Interviewer: The target is the MD-2-related lipid-recognition domain-containing protein from Decapoda.

Target sequence: MAKVLFFLLSAAALAHAANIKDCGSKDATVDLANIVVTGCTSSSARCVFEKGKLASISLPFTPKFQTKRVKAQVHGVIHQMSVPFMLQNPNGCVHSGLQCPLNAGEKYTYTASLPVRNIYPSIELDVKWELLDENKKTLVCILIPVKLK

Starting minibinder: NLKKFKKGFKKIVKKEAAKLWMAKDADDVHKLAVKFLTSVTKLFEKYYTPKVANTFDNMLKFFDYFLKRFKNDKEKFDELLKLKKKFKKVKDN

This is the structural model for those sequences.
């Protein structure tokens, strides 16, 4: 019984992150299976972000190299057009669950939230979330399929 | 033309489309959308090439999104529709 229950829980966790994709995390290994995003379920192709609420992300990764600084940038991808979203806090070294510098080979978890404003339309898009190093090179890149409701 | 189009399109998206995330109300959404779509239309009028046809088709989807959003506001809808008609004529040249 315990082994079967543990196996089912592991499968559910993997399904929870199934539609989130790596879009170019060259300087880090991203733990895709353990990314947690608001409104993601195994039963839907898109994470549901509710207007008037926050959408949160927990992003575990392991840098391949010592990384002195981390900058976050976000784009909404709508009909293949990447529209930059200005984060309130683009500094990944402050209030994002990271203590910079980051050591090579150690696992870290980046956390952040996006406001989903009431004026936003009810549309589908991909949210591209990037973490850049001190040289503006891509450390982490993920694509989150989203539906705004 | 392709290099100039790509540079101009990236700049318009970064400086004009991104402001829509911070729109205050529906009037502001319309104002920002018209400015963005007008700039895109002018860019296509100046630098269109068959190599950007996919981008052109994706922009038609943006026009249709905004037309749907303002379907119950005749003045805002008609302004966007007029601009869409101008945008569609880019391929005729």
């Amino acid at each position: 019984m315990a082994k079967v229950l543990f196996f089912l829980l592991s499968a559910a966790a993997l399904a929870h992150a199934a539609n989130i994709k790596d879009c170019g995390s060259k300087d880090a290994t991203v733990d895709l299976a353990n990314i947690v995003v608001t409104g993601c379920t195994s039963s839907s192709a898109r994470c549901v972000f509710e207007k008037g609420k926050l959408a949160s992300i927990s992003l575990p990764f392991t840098p391949k190299f010592q990384t002195k600084r981390v900058k976050a940038q976000v784009h909404g991808v709508i009909h293949q057009m990447s529209v930059p979203f200005m984060l309130q806090n683009p500094n990944g070294c402050v209030h994002s669950g990271l203590q910079c510098p980051l050591n090579a080979g150690e696992k870290y978890t980046y956390t952040a939230s996006l406001p989903v404003r009431n004026i936003y339309p009810s549309i589908e898009l991909d949210v591209k979330w990037e973490l850049l190093d001190e040289n503006k090179k891509t450390l982490v890149c993920i694509l989150i399929p989203v539906k705004l409701k | 033309n392709l290099k100039k189009f790509k540079k101009g399109f990236k700049k318009i998206v970064k400086k004009e489309a991104a402001k829509l995330w911070m729109a205050k109300d529906a009037d502001d959404v319309h104002k920002l959308a018209v400015k963005f779509l007008t700039s895109v239309t002018k860019l296509f009028e100046k630098y269109y090439t068959p190599k950007v046809a996919n981008t052109f088709d994706n922009m038609l989807k943006f026009f249709d999104y905004f037309l749907k959003r303002f379907k119950n506001d005749k003045e805002k809808f008609d302004e966007l529709l007029k601009l869409k008609k101008k945008f569609k004529k880019v391929k005729d040249n």

All structures and binding outcomes here are computed predictions, not assay measurements.

What happens with binder Phe9 to Gly, in helix 1, where the ring rests against target Met81?

Designer: Predicted affinity is far lower, and no reliable binding arrangement emerges. Glycine probably leaves the methionine uncovered and may also loosen the helix.

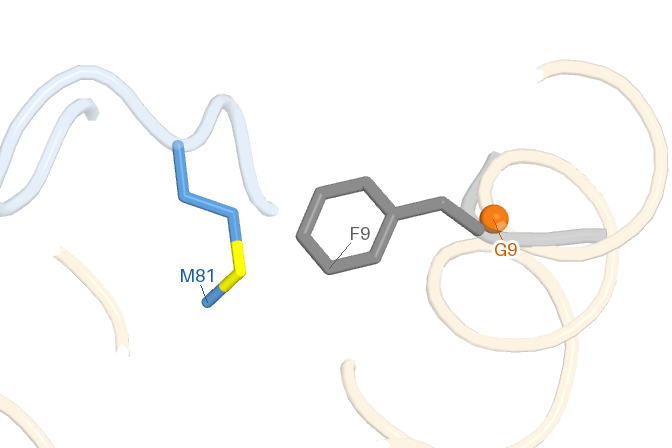
Phe9 to Gly near target Met81, overlaid on the earlier pose, with the old side chain gray, the new residue orange and the target blue. Dashes in these pictures mark polar contacts in a single prediction; the text counts only contacts that most of the models share.

Interviewer: Binder Lys61, in helix 3, lies against target His79. What about Lys61 to Arg?

Designer: Predicted affinity decreases. Arginine keeps both the positive charge and the His79 contact, so its broader, flatter tip may simply fit less well.

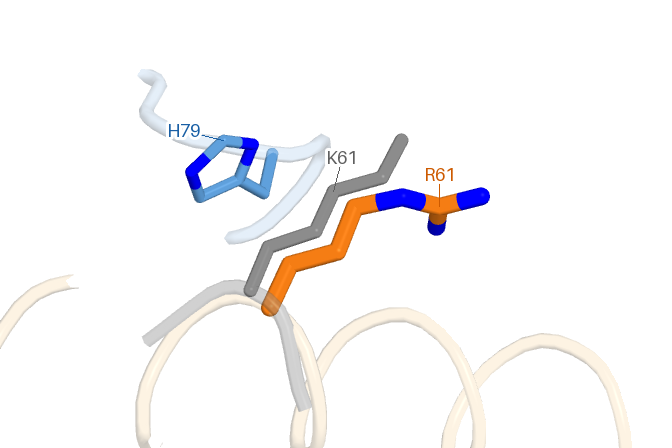
Lys61 to Arg beside target His79.

Interviewer: And binder Val13 to Ala, in helix 1? The valine touches target Met81 and Val83.

Designer: Predicted affinity decreases sharply, and the binder cannot be placed with confidence. Alanine is likely too small to fill the space beside these hydrophobic strand residues.

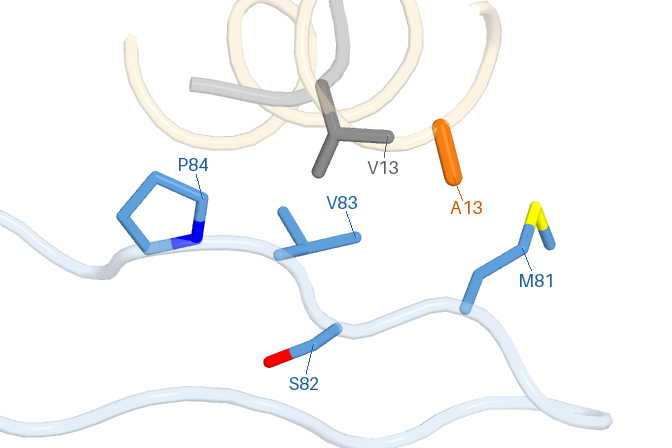
Val13 to Ala with target Met81, Ser82, Val83 and Pro84.

Interviewer: Returning to the binder's lysine against target His79, how does Lys61 to Thr fare?

Designer: Predicted affinity is much lower, with no dependable pose. Short, branched threonine may fail to reach the histidine, and it suits helices less well. The starting sequence remains the best design so far.

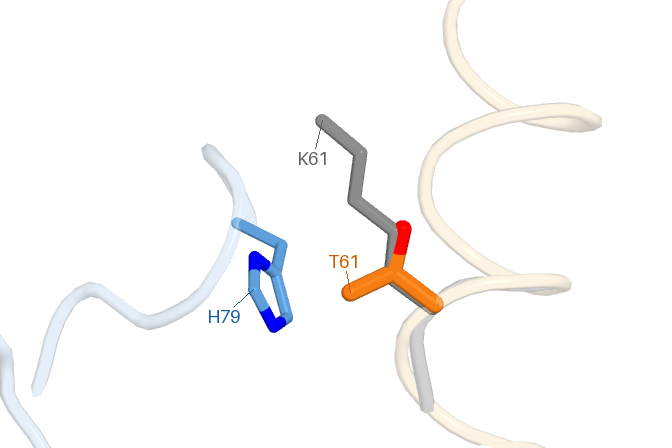
Lys61 to Thr near target His79, overlaid on the earlier pose.

Interviewer: Its helix 3 neighbour, Phe62, contacts target Ile78, His79 and Met81. What does Phe62 to Ile do?

Designer: Predicted affinity increases, making this the best design so far. Isoleucine touches only Met81, so the contacts alone don't explain the gain. Perhaps a smaller hydrophobic side chain sits more comfortably here.

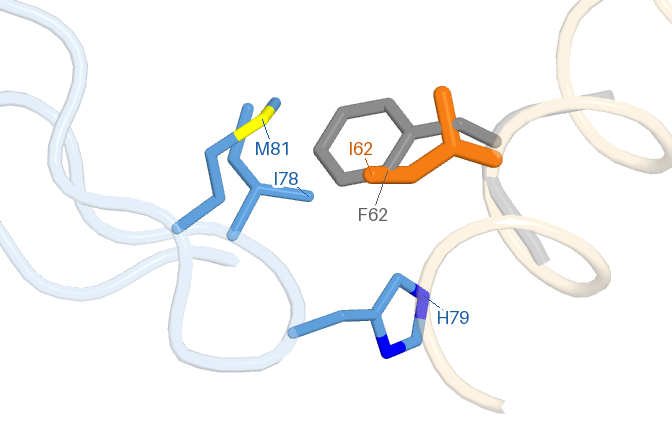
Phe62 to Ile with target Ile78, His79 and Met81.

Interviewer: With Ile62 carried forward, consider binder Trp21 to Met, in helix 1. The tryptophan lies against target Gly76, Val83, Phe85 and Tyr120 and hydrogen-bonds to the backbone of Val83 and Pro84. Its own backbone bonds to target Arg117 and Tyr120.

Designer: There is a large decrease in predicted affinity, and the binder's placement becomes uncertain. Flexible methionine probably cannot replace the broad indole ring or its hydrogen-bond donor.

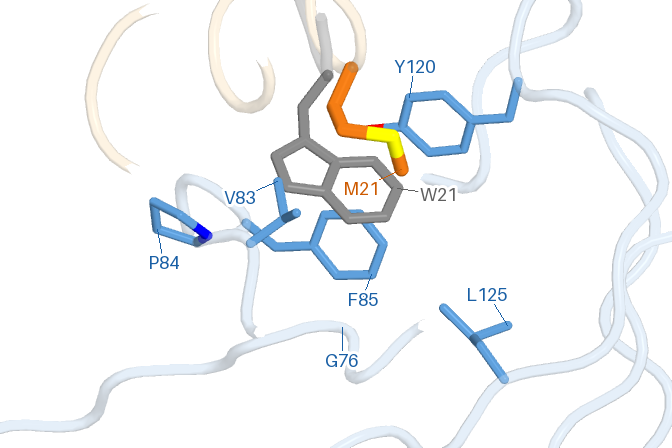
Trp21 to Met among target Gly76, Val83, Pro84, Phe85 and Tyr120.

Interviewer: In helix 2, binder Phe36 meets target Met81. What follows from Phe36 to Val?

Designer: Far lower predicted affinity, without a well-defined complex. Valine likely falls short of the methionine, opening a gap in the hydrophobic cluster around it.

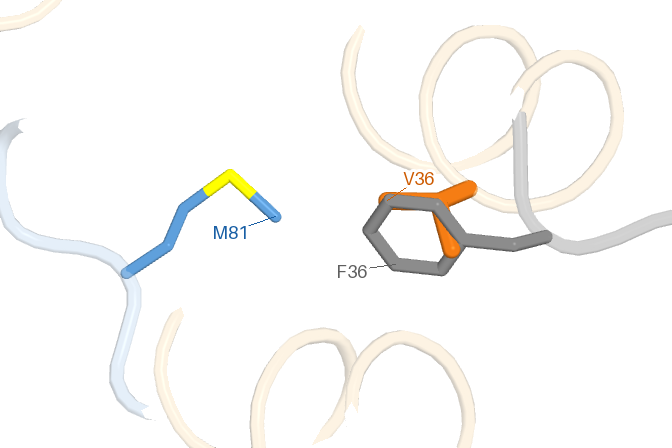
Phe36 to Val beside target Met81.

Interviewer: Binder Asn58, in helix 3, touches target His79 and hydrogen-bonds to that residue's backbone and to target Gln80. How about Asn58 to His?

Designer: Predicted affinity decreases greatly, and no trustworthy pose remains. The bulkier ring may be unable to put its polar atoms where the amide makes those bonds.

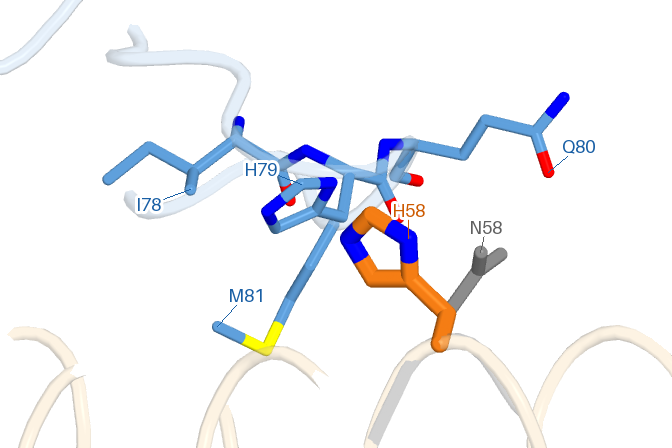
Asn58 to His near target Ile78, His79, Gln80 and Met81, overlaid on the earlier pose.

Interviewer: What about Trp21 to Phe, where the binder's indole meets target Val83, Phe85 and Tyr120?

Designer: Predicted affinity is much lower, and the binding arrangement is unresolved. An aromatic ring alone seems insufficient, since phenylalanine is smaller and lacks the NH that can bond to the target's backbone.

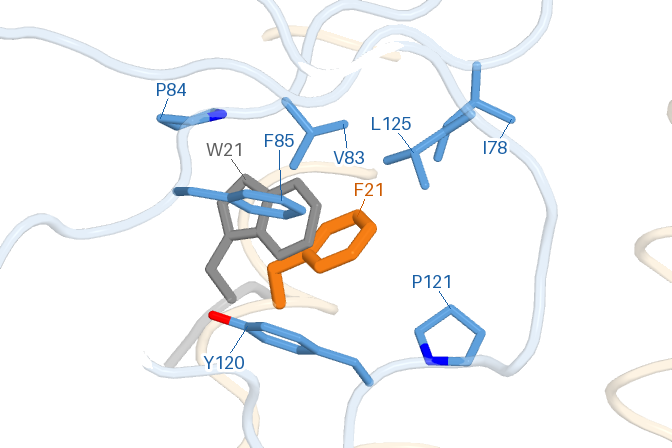
Trp21 to Phe among target residues including Val83, Pro84, Phe85 and Tyr120.

Interviewer: Binder Lys14, in helix 1, rests on target Pro84. What does Lys14 to Asp give?

Designer: Higher predicted affinity, so Asp14 joins Ile62 in the best design so far. Aspartate touches the same proline, which leaves the gain unexplained by contacts. Reversing the charge might ease repulsion within this lysine-rich helix.

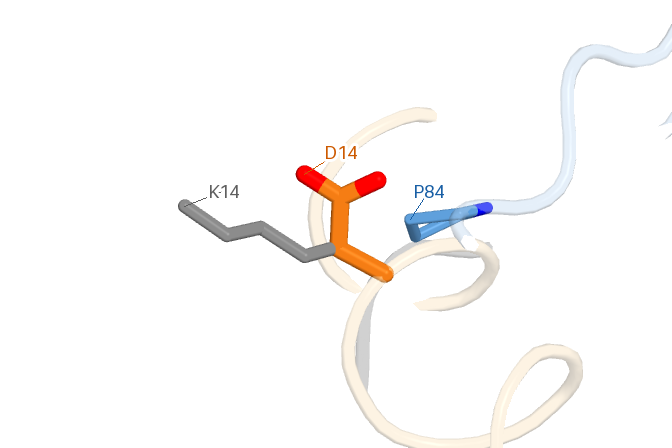
Lys14 to Asp beside target Pro84.

Interviewer: In that design, binder Trp21 keeps its contacts except the hydrogen bond to target Val83. What happens with Trp21 to Glu?

Designer: Predicted affinity decreases steeply, leaving no credible pose. Glutamate removes the ring and brings a charge to a largely hydrophobic patch, where burying it is probably costly.

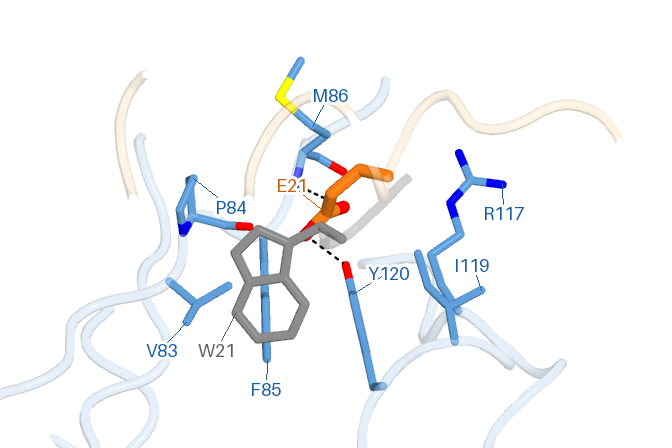
Trp21 to Glu among target residues including Val83, Phe85, Arg117 and Tyr120.

Interviewer: Binder Met22, also in helix 1, only grazes target Arg117. And Met22 to Gln?

Designer: Predicted affinity is essentially unchanged. Glutamine makes similarly faint contact with the arginine, suggesting neither side chain contributes much. The methionine stays.

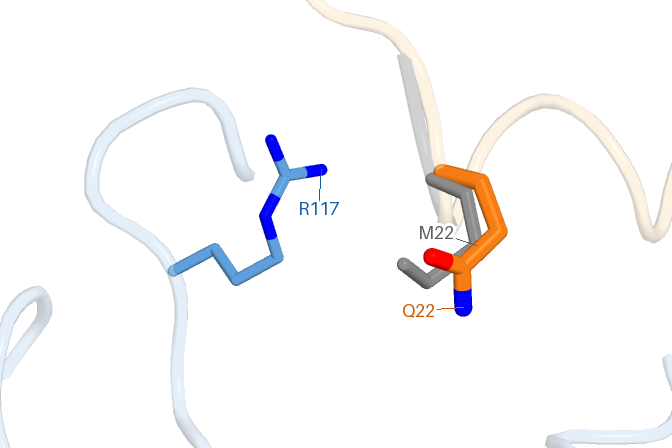
Met22 to Gln beside target Arg117.

Interviewer: Lys24, in the binder's adjoining loop, also just brushes target Arg117. How does Lys24 to Gln compare?

Designer: Its predicted affinity is far lower, and the binder has no reliable placement. Such a marginal contact doesn't explain this, though an effect on the loop's shape is possible.

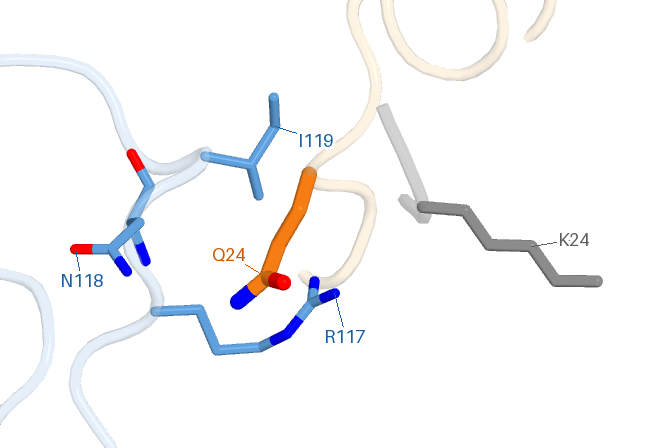
Lys24 to Gln near target Arg117, Asn118 and Ile119, overlaid on the earlier pose.

Interviewer: What about binder Asn58 to Asp, where the amide hydrogen-bonds to target Gln80 and the His79 backbone?

Designer: This variant has much lower predicted affinity and no convincing pose. Aspartate is similar in size, but its charged side chain cannot donate a hydrogen bond. Taken with the histidine variant, this suggests that both the amide's shape and its donor matter.

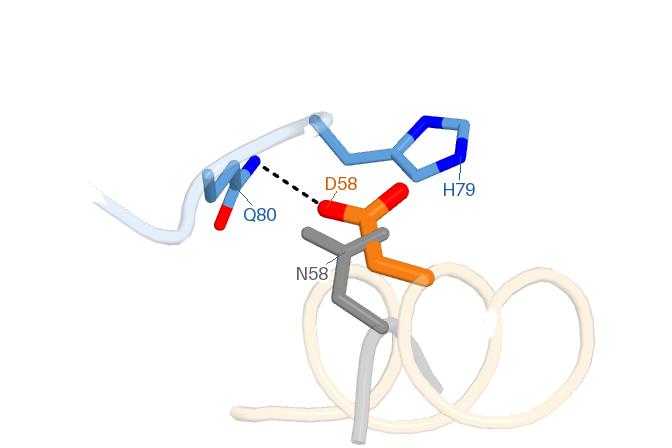
Asn58 to Asp with target His79 and Gln80.

Interviewer: Binder Tyr65, in helix 3, leans on the target's loop residues Pro121 and Ile123. What does Tyr65 to Ile do?

Designer: Predicted affinity increases, and the mutation enters the best design so far. Isoleucine keeps both contacts, while binder Ile62 now reaches target Ile78. A compact hydrophobic side chain may let helix 3 settle more snugly against the target.

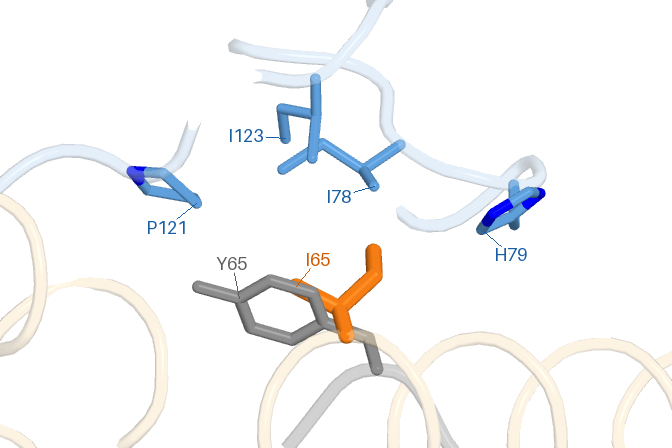
Tyr65 to Ile with target Ile78, His79, Pro121 and Ile123.

Interviewer: Binder Ala18, in helix 1, sits against target Pro84. What comes of Ala18 to Leu?

Designer: Predicted affinity is lower, so alanine stays. Leucine touches Pro84 and also target Met86, but binder Asp14 loses the proline, and binder Trp21 loses its contact with target Gly76 and its backbone bond to target Tyr120. The added bulk probably nudges helix 1 out of position.

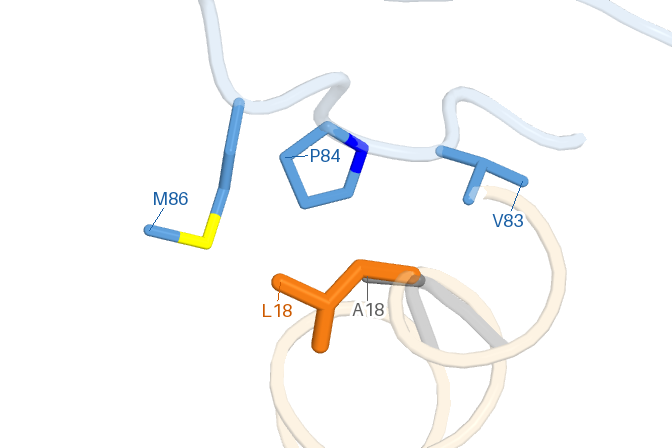
Ala18 to Leu with target Val83, Pro84 and Met86.

Interviewer: Which design ranks best overall?

Designer: The one combining Lys14 to Asp, Phe62 to Ile and Tyr65 to Ile. Its predicted affinity is far higher than the starting design's, and its interface is modelled with confidence.

Final sequence: NLKKFKKGFKKIVDKEAAKLWMAKDADDVHKLAVKFLTSVTKLFEKYYTPKVANTFDNMLKIFDIFLKRFKNDKEKFDELLKLKKKFKKVKDN

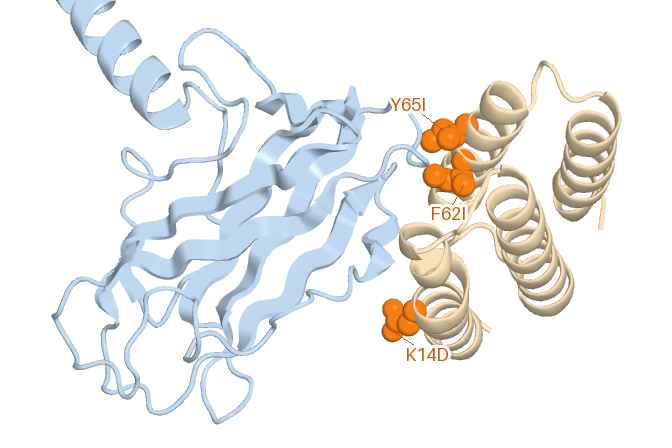
The final complex, with the target pale blue, the binder pale orange and the side chains of binder Asp14, Ile62 and Ile65 as orange spheres.

Interviewer: What does this target want from a binder?

Designer: The predictions favor hydrophobic cover for the target's strand residues, with binder Phe9, Val13, Phe36 and Ile62 surrounding target Met81. They favor tryptophan at binder position 21, whose broad ring meets target Val83, Phe85 and Tyr120 and can bond to the Pro84 backbone. Beside that proline, the binder does better with a small Ala18 and with Asp14.

Along the binder's helix 3, the preference is for Asn58 to hydrogen-bond with the target's His79 and Gln80 loop, Lys61 against that histidine, and isoleucines over the original aromatics at 62 and 65.

The predictions argue against shrinking binder positions 9, 13 or 36, crowding position 18, or replacing Trp21, Asn58 or Lys61. Light contact is no guarantee of freedom either: binder position 22 tolerates glutamine, whereas position 24 does not.